Biochemist: The target is an Rrf2 family transcriptional regulator from Enterobacteriaceae: MRISTRCQYAIQVSLLLTRAEGAVTTAEMHQKLGISVSYLEQLLAVLRQKEIVASIRGPGGGYLLARHPDSISAGEIIQAFQNESQKSSDTKADELSLMWQQFCRETWQYLSRRTLGQMTSQGSVVRMPG

The starting design is a 79-residue minibinder: SDDGLSPEERARNRRTARDKEYVLRTRLAKAKQVSKGAGAFAAAKEKILRESIASIPDSISPGARRRLERRWREAVAAQ

Modelled complex:
Amino acid sequence: MRISTRCQYAIQVSLLLTRAEGAVTTAEMHQKLGISVSYLEQLLAVLRQKEIVASIRGPGGGYLLARHPDSISAGEIIQAFQNESQKSSDTKADELSLMWQQFCRETWQYLSRRTLGQMTSQGSVVRMPG
Amino acid sequence: SDDGLSPEERARNRRTARDKEYVLRTRLAKAKQVSKGAGAFAAAKEKILRESIASIPDSISPGARRRLERRWREAVAAQ
Repeated sequence: MRISTRCQYAIQVSLLLTRAEGAVTTAEMHQKLGISVSYLEQLLAVLRQKEIVASIRGPGGGYLLARHPDSISAGEIIQAFQNESQKSSDTKADELSLMWQQFCRETWQYLSRRTLGQMTSQGSVVRMPG
Repeated sequence: SDDGLSPEERARNRRTARDKEYVLRTRLAKAKQVSKGAGAFAAAKEKILRESIASIPDSISPGARRRLERRWREAVAAQ
């Protein structure tokens, strides 16, 4: 259930690309986010492999989202930076622990379905969970 | 025409078209910002349009492809 620093930076890069008025260079990302160009390139390599961002050469080039912001969820980005499942099946189960785990699972499902478009809209629309 | 595609296949094609159009518009916005002069921008527009049309997957029907290409040519020309 933890979001790594690496994943947090990847979300920040993705949100920057969502709000930008065009493709963004790594130099521009560095200036806006304070993340080193070398580290940005590592994040972007993963994001590109997962088809969350694309790189374009030439005029109008740089990095951009590979899909519409409403097609990219926060959960998708988080999964791109995880080596294994966040949930362990070996946790001891008492009633309060199970209730807490269910709450966390439902909360996570809700949050992970939020799209980049939703995260950047003003007065965001909150989707009611089931 | 949809050539017998399932509702799910048609929905997937619409999402793909939306995604490709978003990329085209994002590239146009950056090119407008960075191009030095009308000639450079015109060359960038032609390149962006050509590459965007080339990116349309074969799963998009010929009719839908023609409509998408027309829409994108109009959008580029409006820039």

Where do they meet?

Structural biologist: Every structure and binding effect here is computed, not measured. The binder's first helix lies across target loops around Gly22 and Gly60, the strand residue Ile56, and the stretch from Leu64 to Ser71. Binder Arg18, Asp19 and Tyr22 sit by target His68, Val23, Thr26 and Arg27 occupy the middle, and Lys30 reaches the glycine-containing loops.

Biochemist: The starting design is our first reference. What do isoleucine in place of Val23 and glycine in place of Ala29 do to the binder's affinity?

Structural biologist: They lower predicted affinity sharply. Val23 rests on target Leu64 and Ala29 grazes target Glu21 and Gly22, but the variant cannot be placed reliably. Isoleucine may crowd the interface, or glycine may loosen the helix.

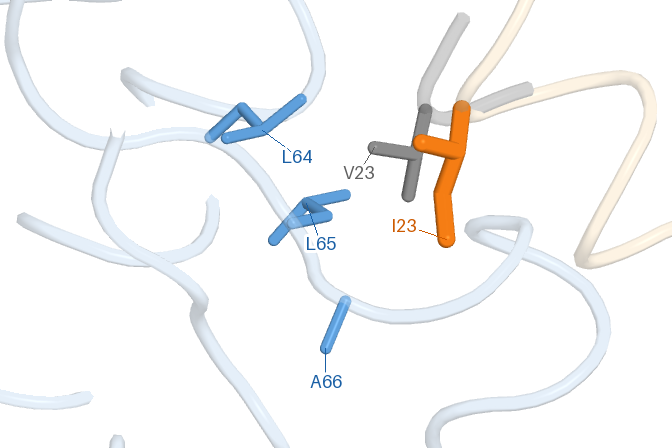
Isoleucine (orange) in place of Val23 (gray), with target Leu64, Leu65 and Ala66 (blue). The close-ups each come from a single predicted structure, whose polar contacts are dashed; only those that persist from model to model count as bonds in the text.

Biochemist: Is leucine in place of Arg27 tolerated without loss of affinity?

Structural biologist: No, predicted affinity falls. Leucine keeps the contact with target Ile56 and adds Leu64, but binder Val23 loses Leu64. Binder Lys30 also trades its contact with target Gly22 and its salt bridge to Glu28 for a hydrogen bond to the Gly60 backbone. These shifts may outweigh the new packing.

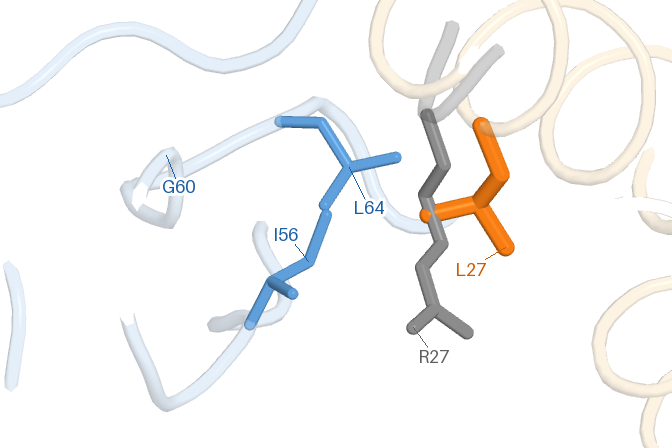
Leucine in place of Arg27, with target Ile56, Gly60 and Leu64.

Biochemist: With leucine in place of Ala29 and lysine in place of Gln33, is the binder stronger than the reference?

Structural biologist: Yes, it is predicted to be stronger. Leu29 packs against target Glu21, which alanine only brushes, and Lys33 forms a salt bridge with that glutamate, where glutamine has no lasting contact. Either the packing or the charge pairing could be responsible. Both substitutions enter the reference.

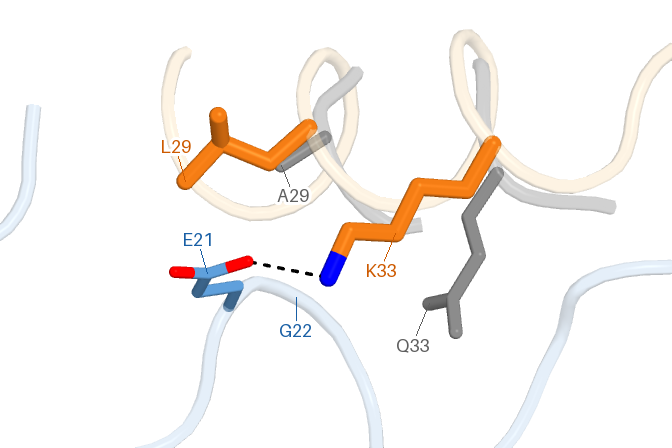
Leucine in place of Ala29 and lysine in place of Gln33, with target Glu21 and Gly22.

Biochemist: What do isoleucine in place of Arg18 and glutamine in place of Val34 do to affinity?

Structural biologist: They greatly lower it in the model. Isoleucine still touches target His68 but cannot make arginine's hydrogen bond to Ser71. Gln34 settles against target Gly60, which valine only skims. The missing bond is a plausible cause, though this round cannot separate the substitutions.

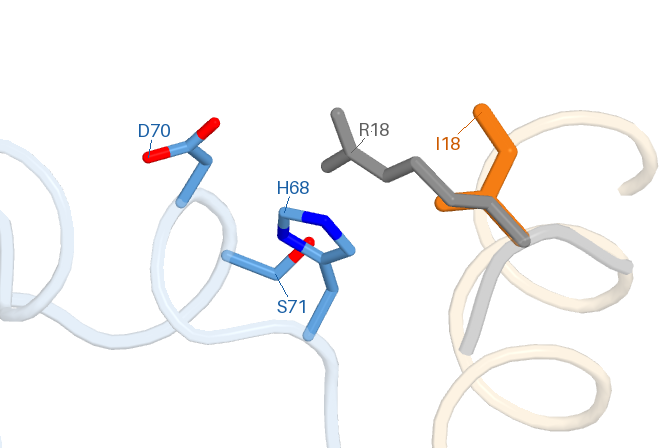
Isoleucine in place of Arg18, with target His68, Asp70 and Ser71.

Biochemist: Is asparagine in place of Arg27 tolerated?

Structural biologist: No, the predicted loss is large. Arginine lies against target Ile56, while the variant has no dependable binding position. Since leucine also falls short here, arginine's length or charge may matter, and asparagine is a poor helix former besides.

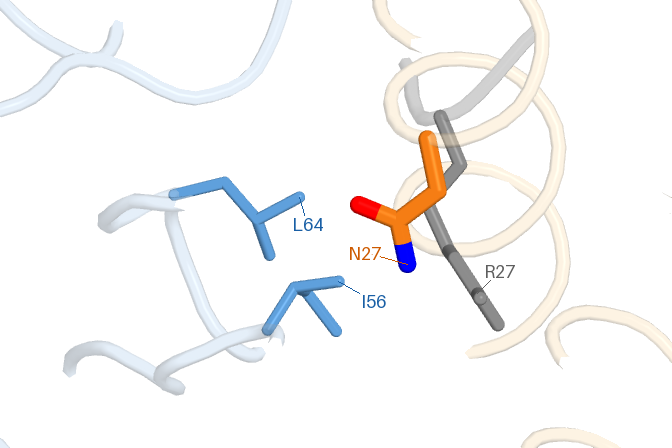
Asparagine in place of Arg27, with target Ile56 and Leu64.

Biochemist: Do asparagine in place of Asp19 and threonine in place of Lys30 make a stronger binder?

Structural biologist: No, predicted binding is about equivalent, so the reference stays. Like aspartate, Asn19 packs against target Arg67 and hydrogen-bonds to Ser71 and the His68 backbone. Thr30 keeps the bond to the backbone of target Ala23 but gives up Gly22, Gly60 and Glu28. Elsewhere, binder Lys33 and Val34 gain contacts with target Ala23 and Gly60, while binder Val23 and Arg27 lose theirs with Leu64 and Ile56. The changes may simply cancel.

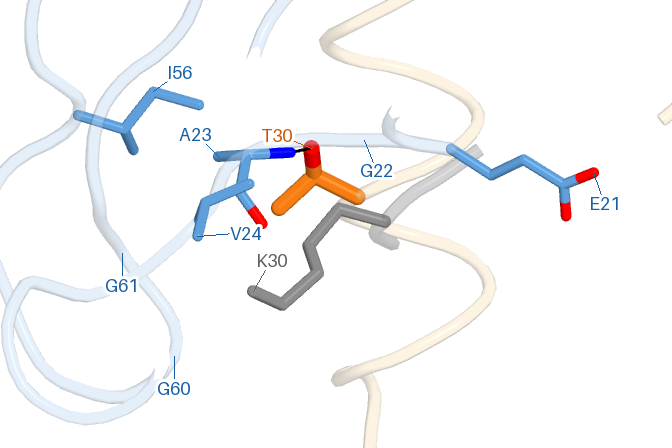
Threonine in place of Lys30, with target Gly22, Ala23 and Gly60.

Biochemist: What does glutamine in place of Arg18 do to affinity?

Structural biologist: It lowers computed affinity. Packing against target His68 survives, but the hydrogen bond to Ser71 goes, as it does with isoleucine. Glutamine can donate hydrogen bonds, so it probably lacks the reach.

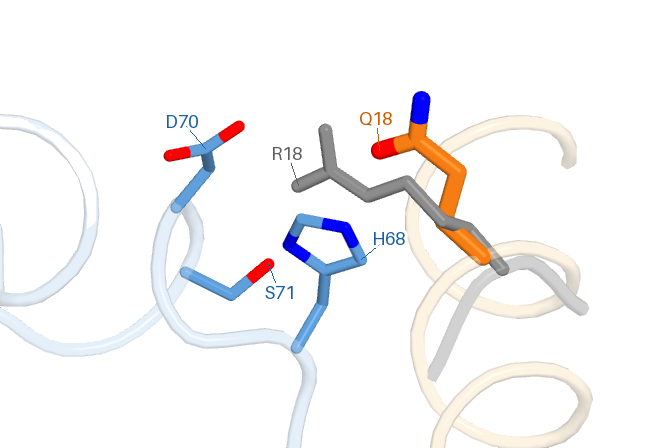
Glutamine in place of Arg18, with target His68, Asp70 and Ser71.

Biochemist: Are alanine in place of Arg18 and lysine in place of Tyr22 tolerated?

Structural biologist: No, predicted affinity drops steeply, and no convincing complex emerges. In the reference, the tyrosine lies against target Leu65, Arg67, His68 and Pro69. Lysine offers no broad ring and would bring positive charge near Arg67, while alanine cannot bond to target Ser71 as arginine does. Either could contribute.

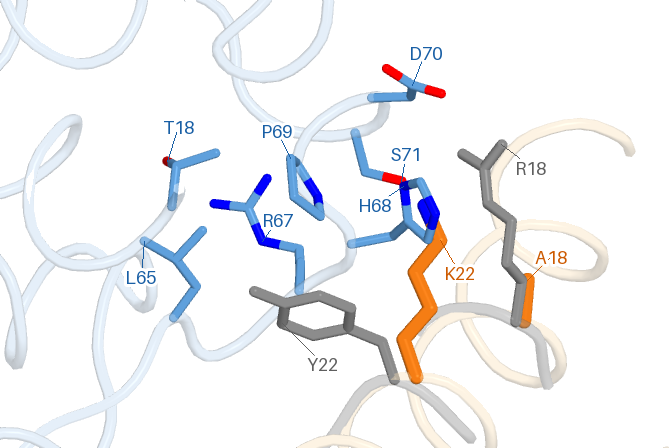
Alanine in place of Arg18 and lysine in place of Tyr22, overlaid on the reference pose, with target Leu65, Arg67, His68 and Ser71.

Biochemist: Is the variant with phenylalanine in place of Leu29 stronger than the reference?

Structural biologist: No, it is predicted to be weaker. Both side chains lean on target Glu21, so the contacts do not explain the difference.

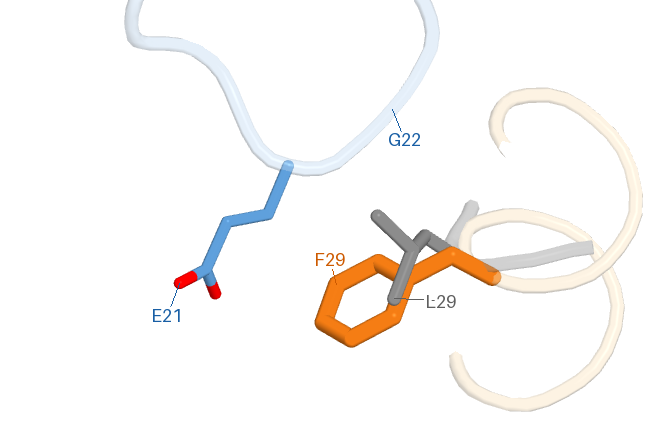
Phenylalanine in place of Leu29, with target Glu21 and Gly22.

Biochemist: What do leucine in place of Asp19 and methionine in place of Tyr22 do to affinity?

Structural biologist: They cut predicted affinity severely and leave the binder's placement uncertain. Leucine cannot reproduce aspartate's hydrogen bonds to target His68 and Ser71, and flexible methionine may be a poor stand-in for the ring beside target Leu65 and Pro69. The blame cannot be divided.

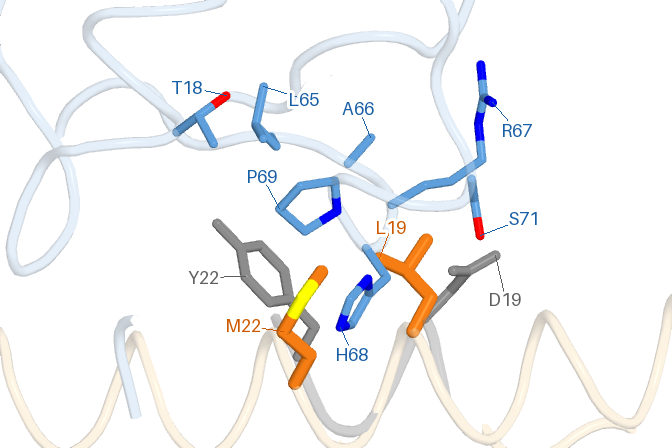
Leucine in place of Asp19 and methionine in place of Tyr22, overlaid on the reference pose, with target Leu65, His68, Pro69 and Ser71.

Biochemist: Is phenylalanine in place of Trp72 tolerated?

Structural biologist: Yes, and predicted affinity even improves, so it joins the reference. The position is in the binder's third helix, and neither ring steadily touches the target, so contacts offer no explanation. An effect on the binder's own packing is one possibility.

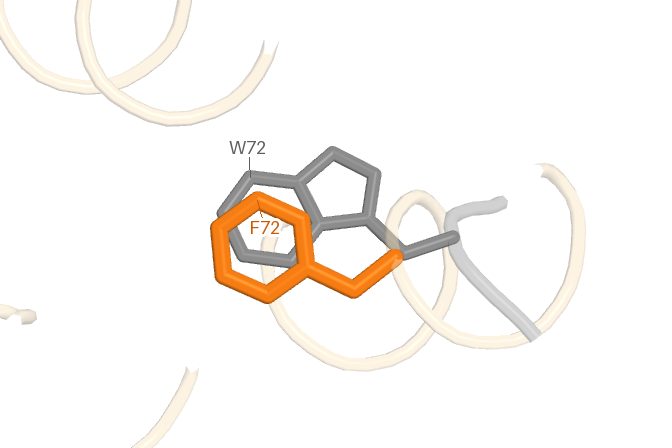
Phenylalanine in place of Trp72, with no target residue near enough to show.

Biochemist: With glutamate in place of Asp19 and tryptophan in place of Lys33, is the binder stronger?

Structural biologist: No, it is modelled as far weaker, with no trustworthy bound arrangement. Lys33 makes a salt bridge and a backbone hydrogen bond with target Glu21, and tryptophan removes the charge. Glutamate keeps aspartate's charge but may be too long for the bonds to target His68 and Ser71. Either could account for the loss.

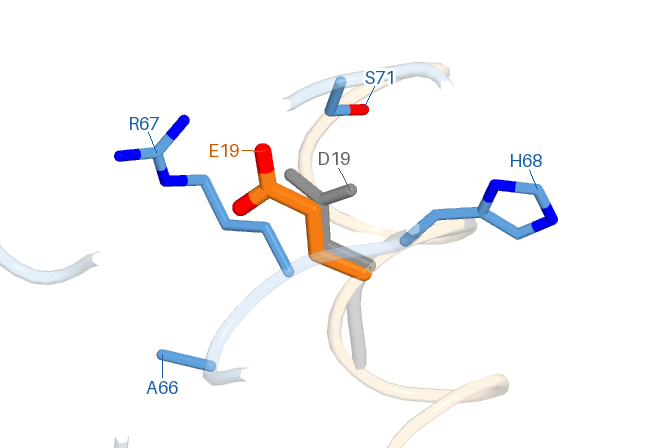
Glutamate in place of Asp19, overlaid on the reference pose, with target Arg67, His68 and Ser71.

Biochemist: What does glutamine in place of Lys30 do to affinity?

Structural biologist: It raises predicted affinity, and this becomes the reference. Lysine bonds to the backbone of target Ala23, touches Gly22 and Gly60, and pairs with Glu28. Glutamine packs against Ala23 and bonds to the backbones of both Ala23 and Gly60. An amide can donate and accept hydrogen bonds, which suits exposed loop backbone. That apparently outweighs losing the salt bridge, along with the contacts of binder Val23 and Arg27 with target Leu64 and Ile56.

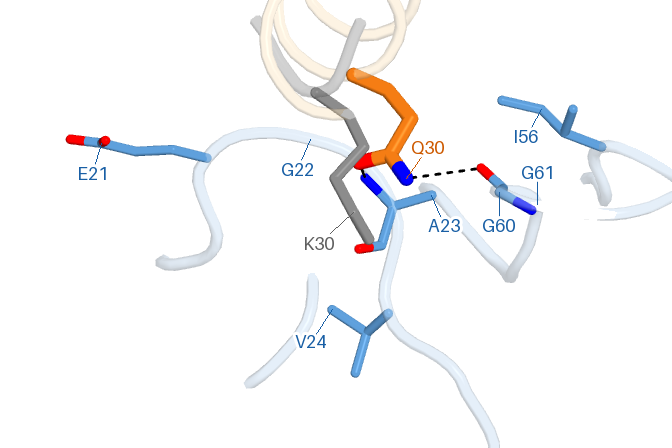
Glutamine in place of Lys30, with target Gly22, Ala23 and Gly60.

Biochemist: Is histidine in place of Asp19 tolerated?

Structural biologist: No, much of the predicted affinity is lost, and the variant finds no clear seat on the target. The ring probably cannot fit where aspartate meets target Arg67, His68 and Ser71. Of the replacements here, only the similarly shaped asparagine preserves those contacts.

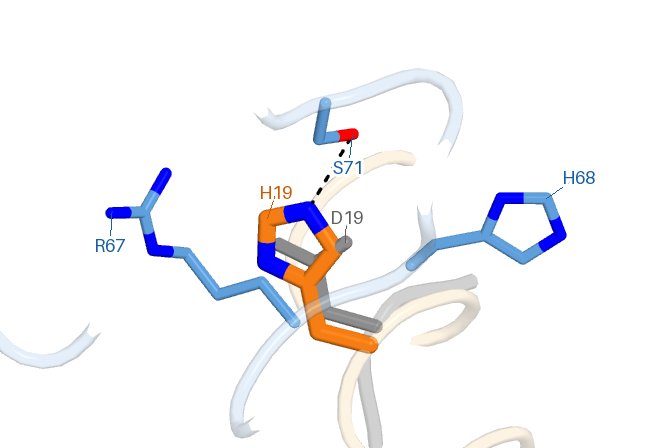
Histidine in place of Asp19, with target Arg67, His68 and Ser71.

Biochemist: Does glutamate in place of Val23 give a stronger binder?

Structural biologist: No, a much weaker one by prediction. Valine now rests on target Ala66, whereas the variant's position is unresolved. Burying a longer, charged side chain against this nonpolar spot is probably costly.

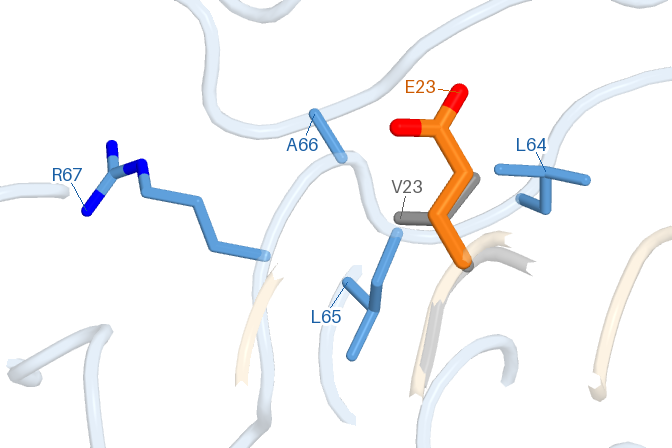
Glutamate in place of Val23, with target Leu64, Ala66 and Arg67.

Biochemist: What does methionine in place of Gln30 do to affinity?

Structural biologist: It lowers computed affinity greatly. Methionine touches target Gly22 and Gly60, and binder Arg27 regains target Ile56, but the backbone hydrogen bonds to Ala23 and Gly60 disappear. The side chains are similar in size, which points to the amide as the useful feature.

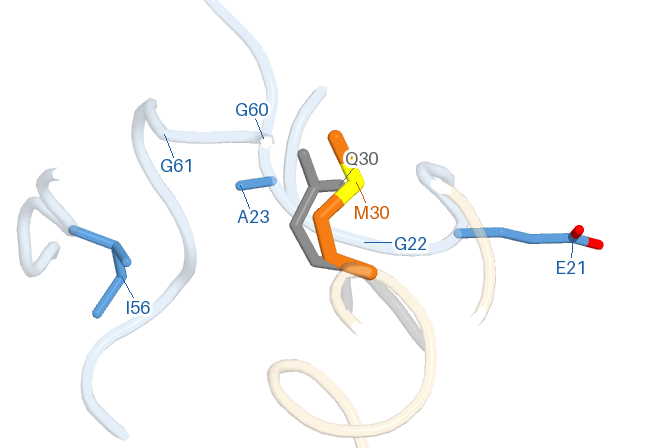
Methionine in place of Gln30, with target Gly22, Ala23 and Gly60.

Biochemist: Is leucine in place of Val34 tolerated?

Structural biologist: No, affinity is expected to fall. Both residues sit against target Gly60, so the contacts leave the reason open.

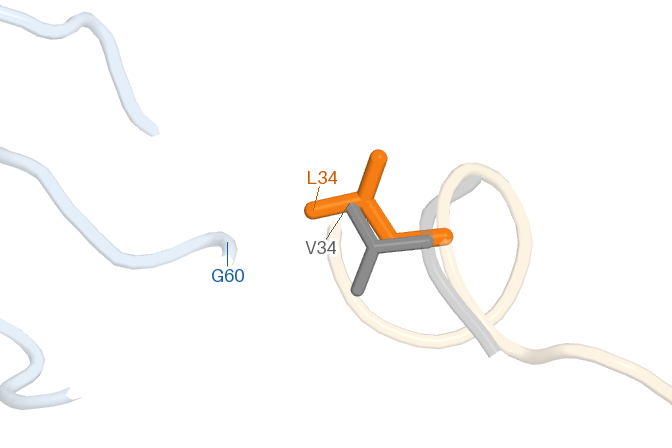
Leucine in place of Val34, with target Gly60.

Biochemist: Is the variant with glycine in place of Val23 stronger than the reference?

Structural biologist: No, it is predicted to be far weaker. The contact with target Ala66 vanishes, binder Tyr22 loses target Leu65, and binder Thr26 loses target Gly22 and Leu64. Valine seems to seat the middle of the helix for its neighbours, and glycine's flexibility may add to the damage.

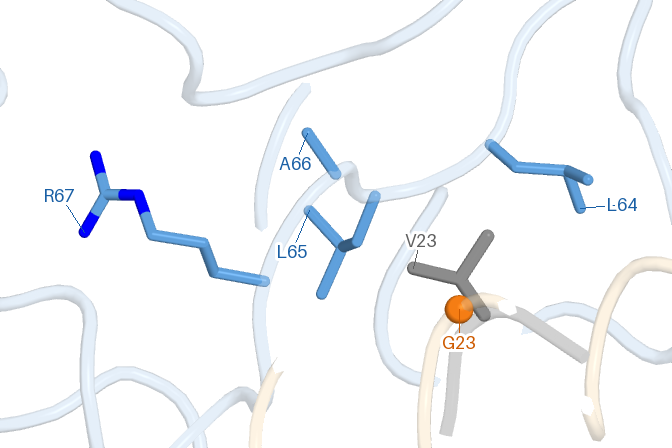
Glycine in place of Val23, with target Leu64, Leu65 and Ala66.

Biochemist: What does phenylalanine in place of Gln30 do to affinity?

Structural biologist: It lowers predicted affinity. The ring spreads over target Gly22, Ala23, Ile56, Gly60 and Gly61, but glutamine's hydrogen bonds are gone and binder Val34 loses Gly60. The broader packing may explain why it fares less badly than methionine.

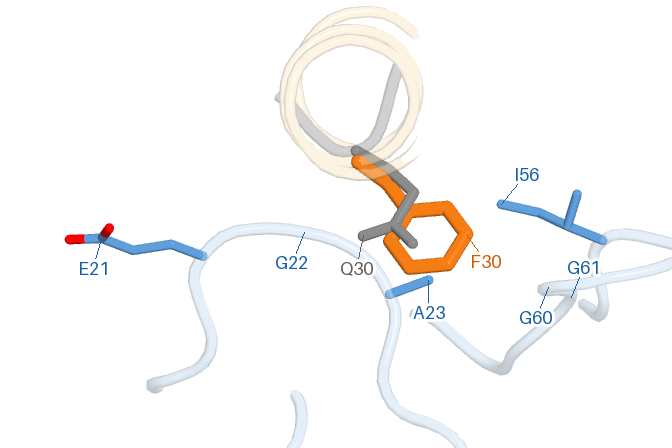
Phenylalanine in place of Gln30, with target Gly22, Ala23, Ile56, Gly60 and Gly61.

Biochemist: Which design comes out best overall?

Structural biologist: The one carrying Leu29, Gln30, Lys33 and Phe72. It is predicted to bind far better than the start, with a confidently modelled interface. Its sequence is: SDDGLSPEERARNRRTARDKEYVLRTRLLQAKKVSKGAGAFAAAKEKILRESIASIPDSISPGARRRLERRFREAVAAQ

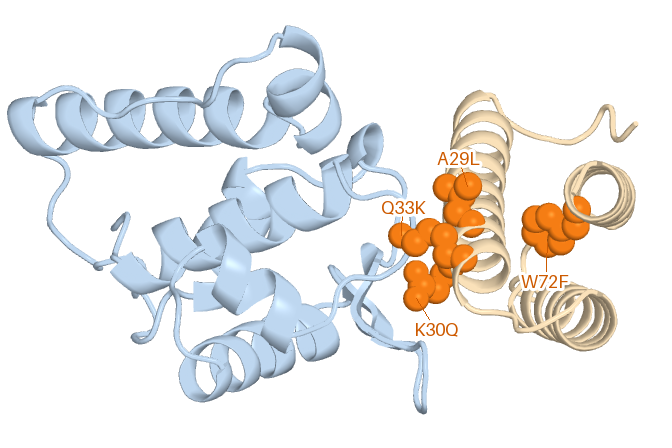
The final complex, with the target pale blue, the binder pale orange and side chains that differ from the start as orange spheres.

Biochemist: So what does this target want from a binder?

Structural biologist: The predictions favor a helix with hydrogen bonds at both ends of its contact face and close packing between. At one end, they favor long Arg18 reaching target Ser71, and short, polar Asp19 bonding to Ser71 and the His68 backbone. In the middle, compact, nonpolar Val23 appears to support Tyr22 and Thr26, although the tyrosine is only replaced alongside other residues and the threonine never is. Arg27 is preferred to leucine or asparagine, even though its target contact does not persist.

At the other end, they favor the Gln30 amide linking the backbones of target Ala23 and Gly60, Leu29 and positively charged Lys33 together at target Glu21, and small Val34 against Gly60. Away from the interface, Phe72 helps for reasons that remain unclear.

They argue against shortening binder residue 18, enlarging 19, 29 or 34, putting glycine or a negative charge at 23, and trading the hydrogen bonds at 30 for nonpolar contact, however extensive.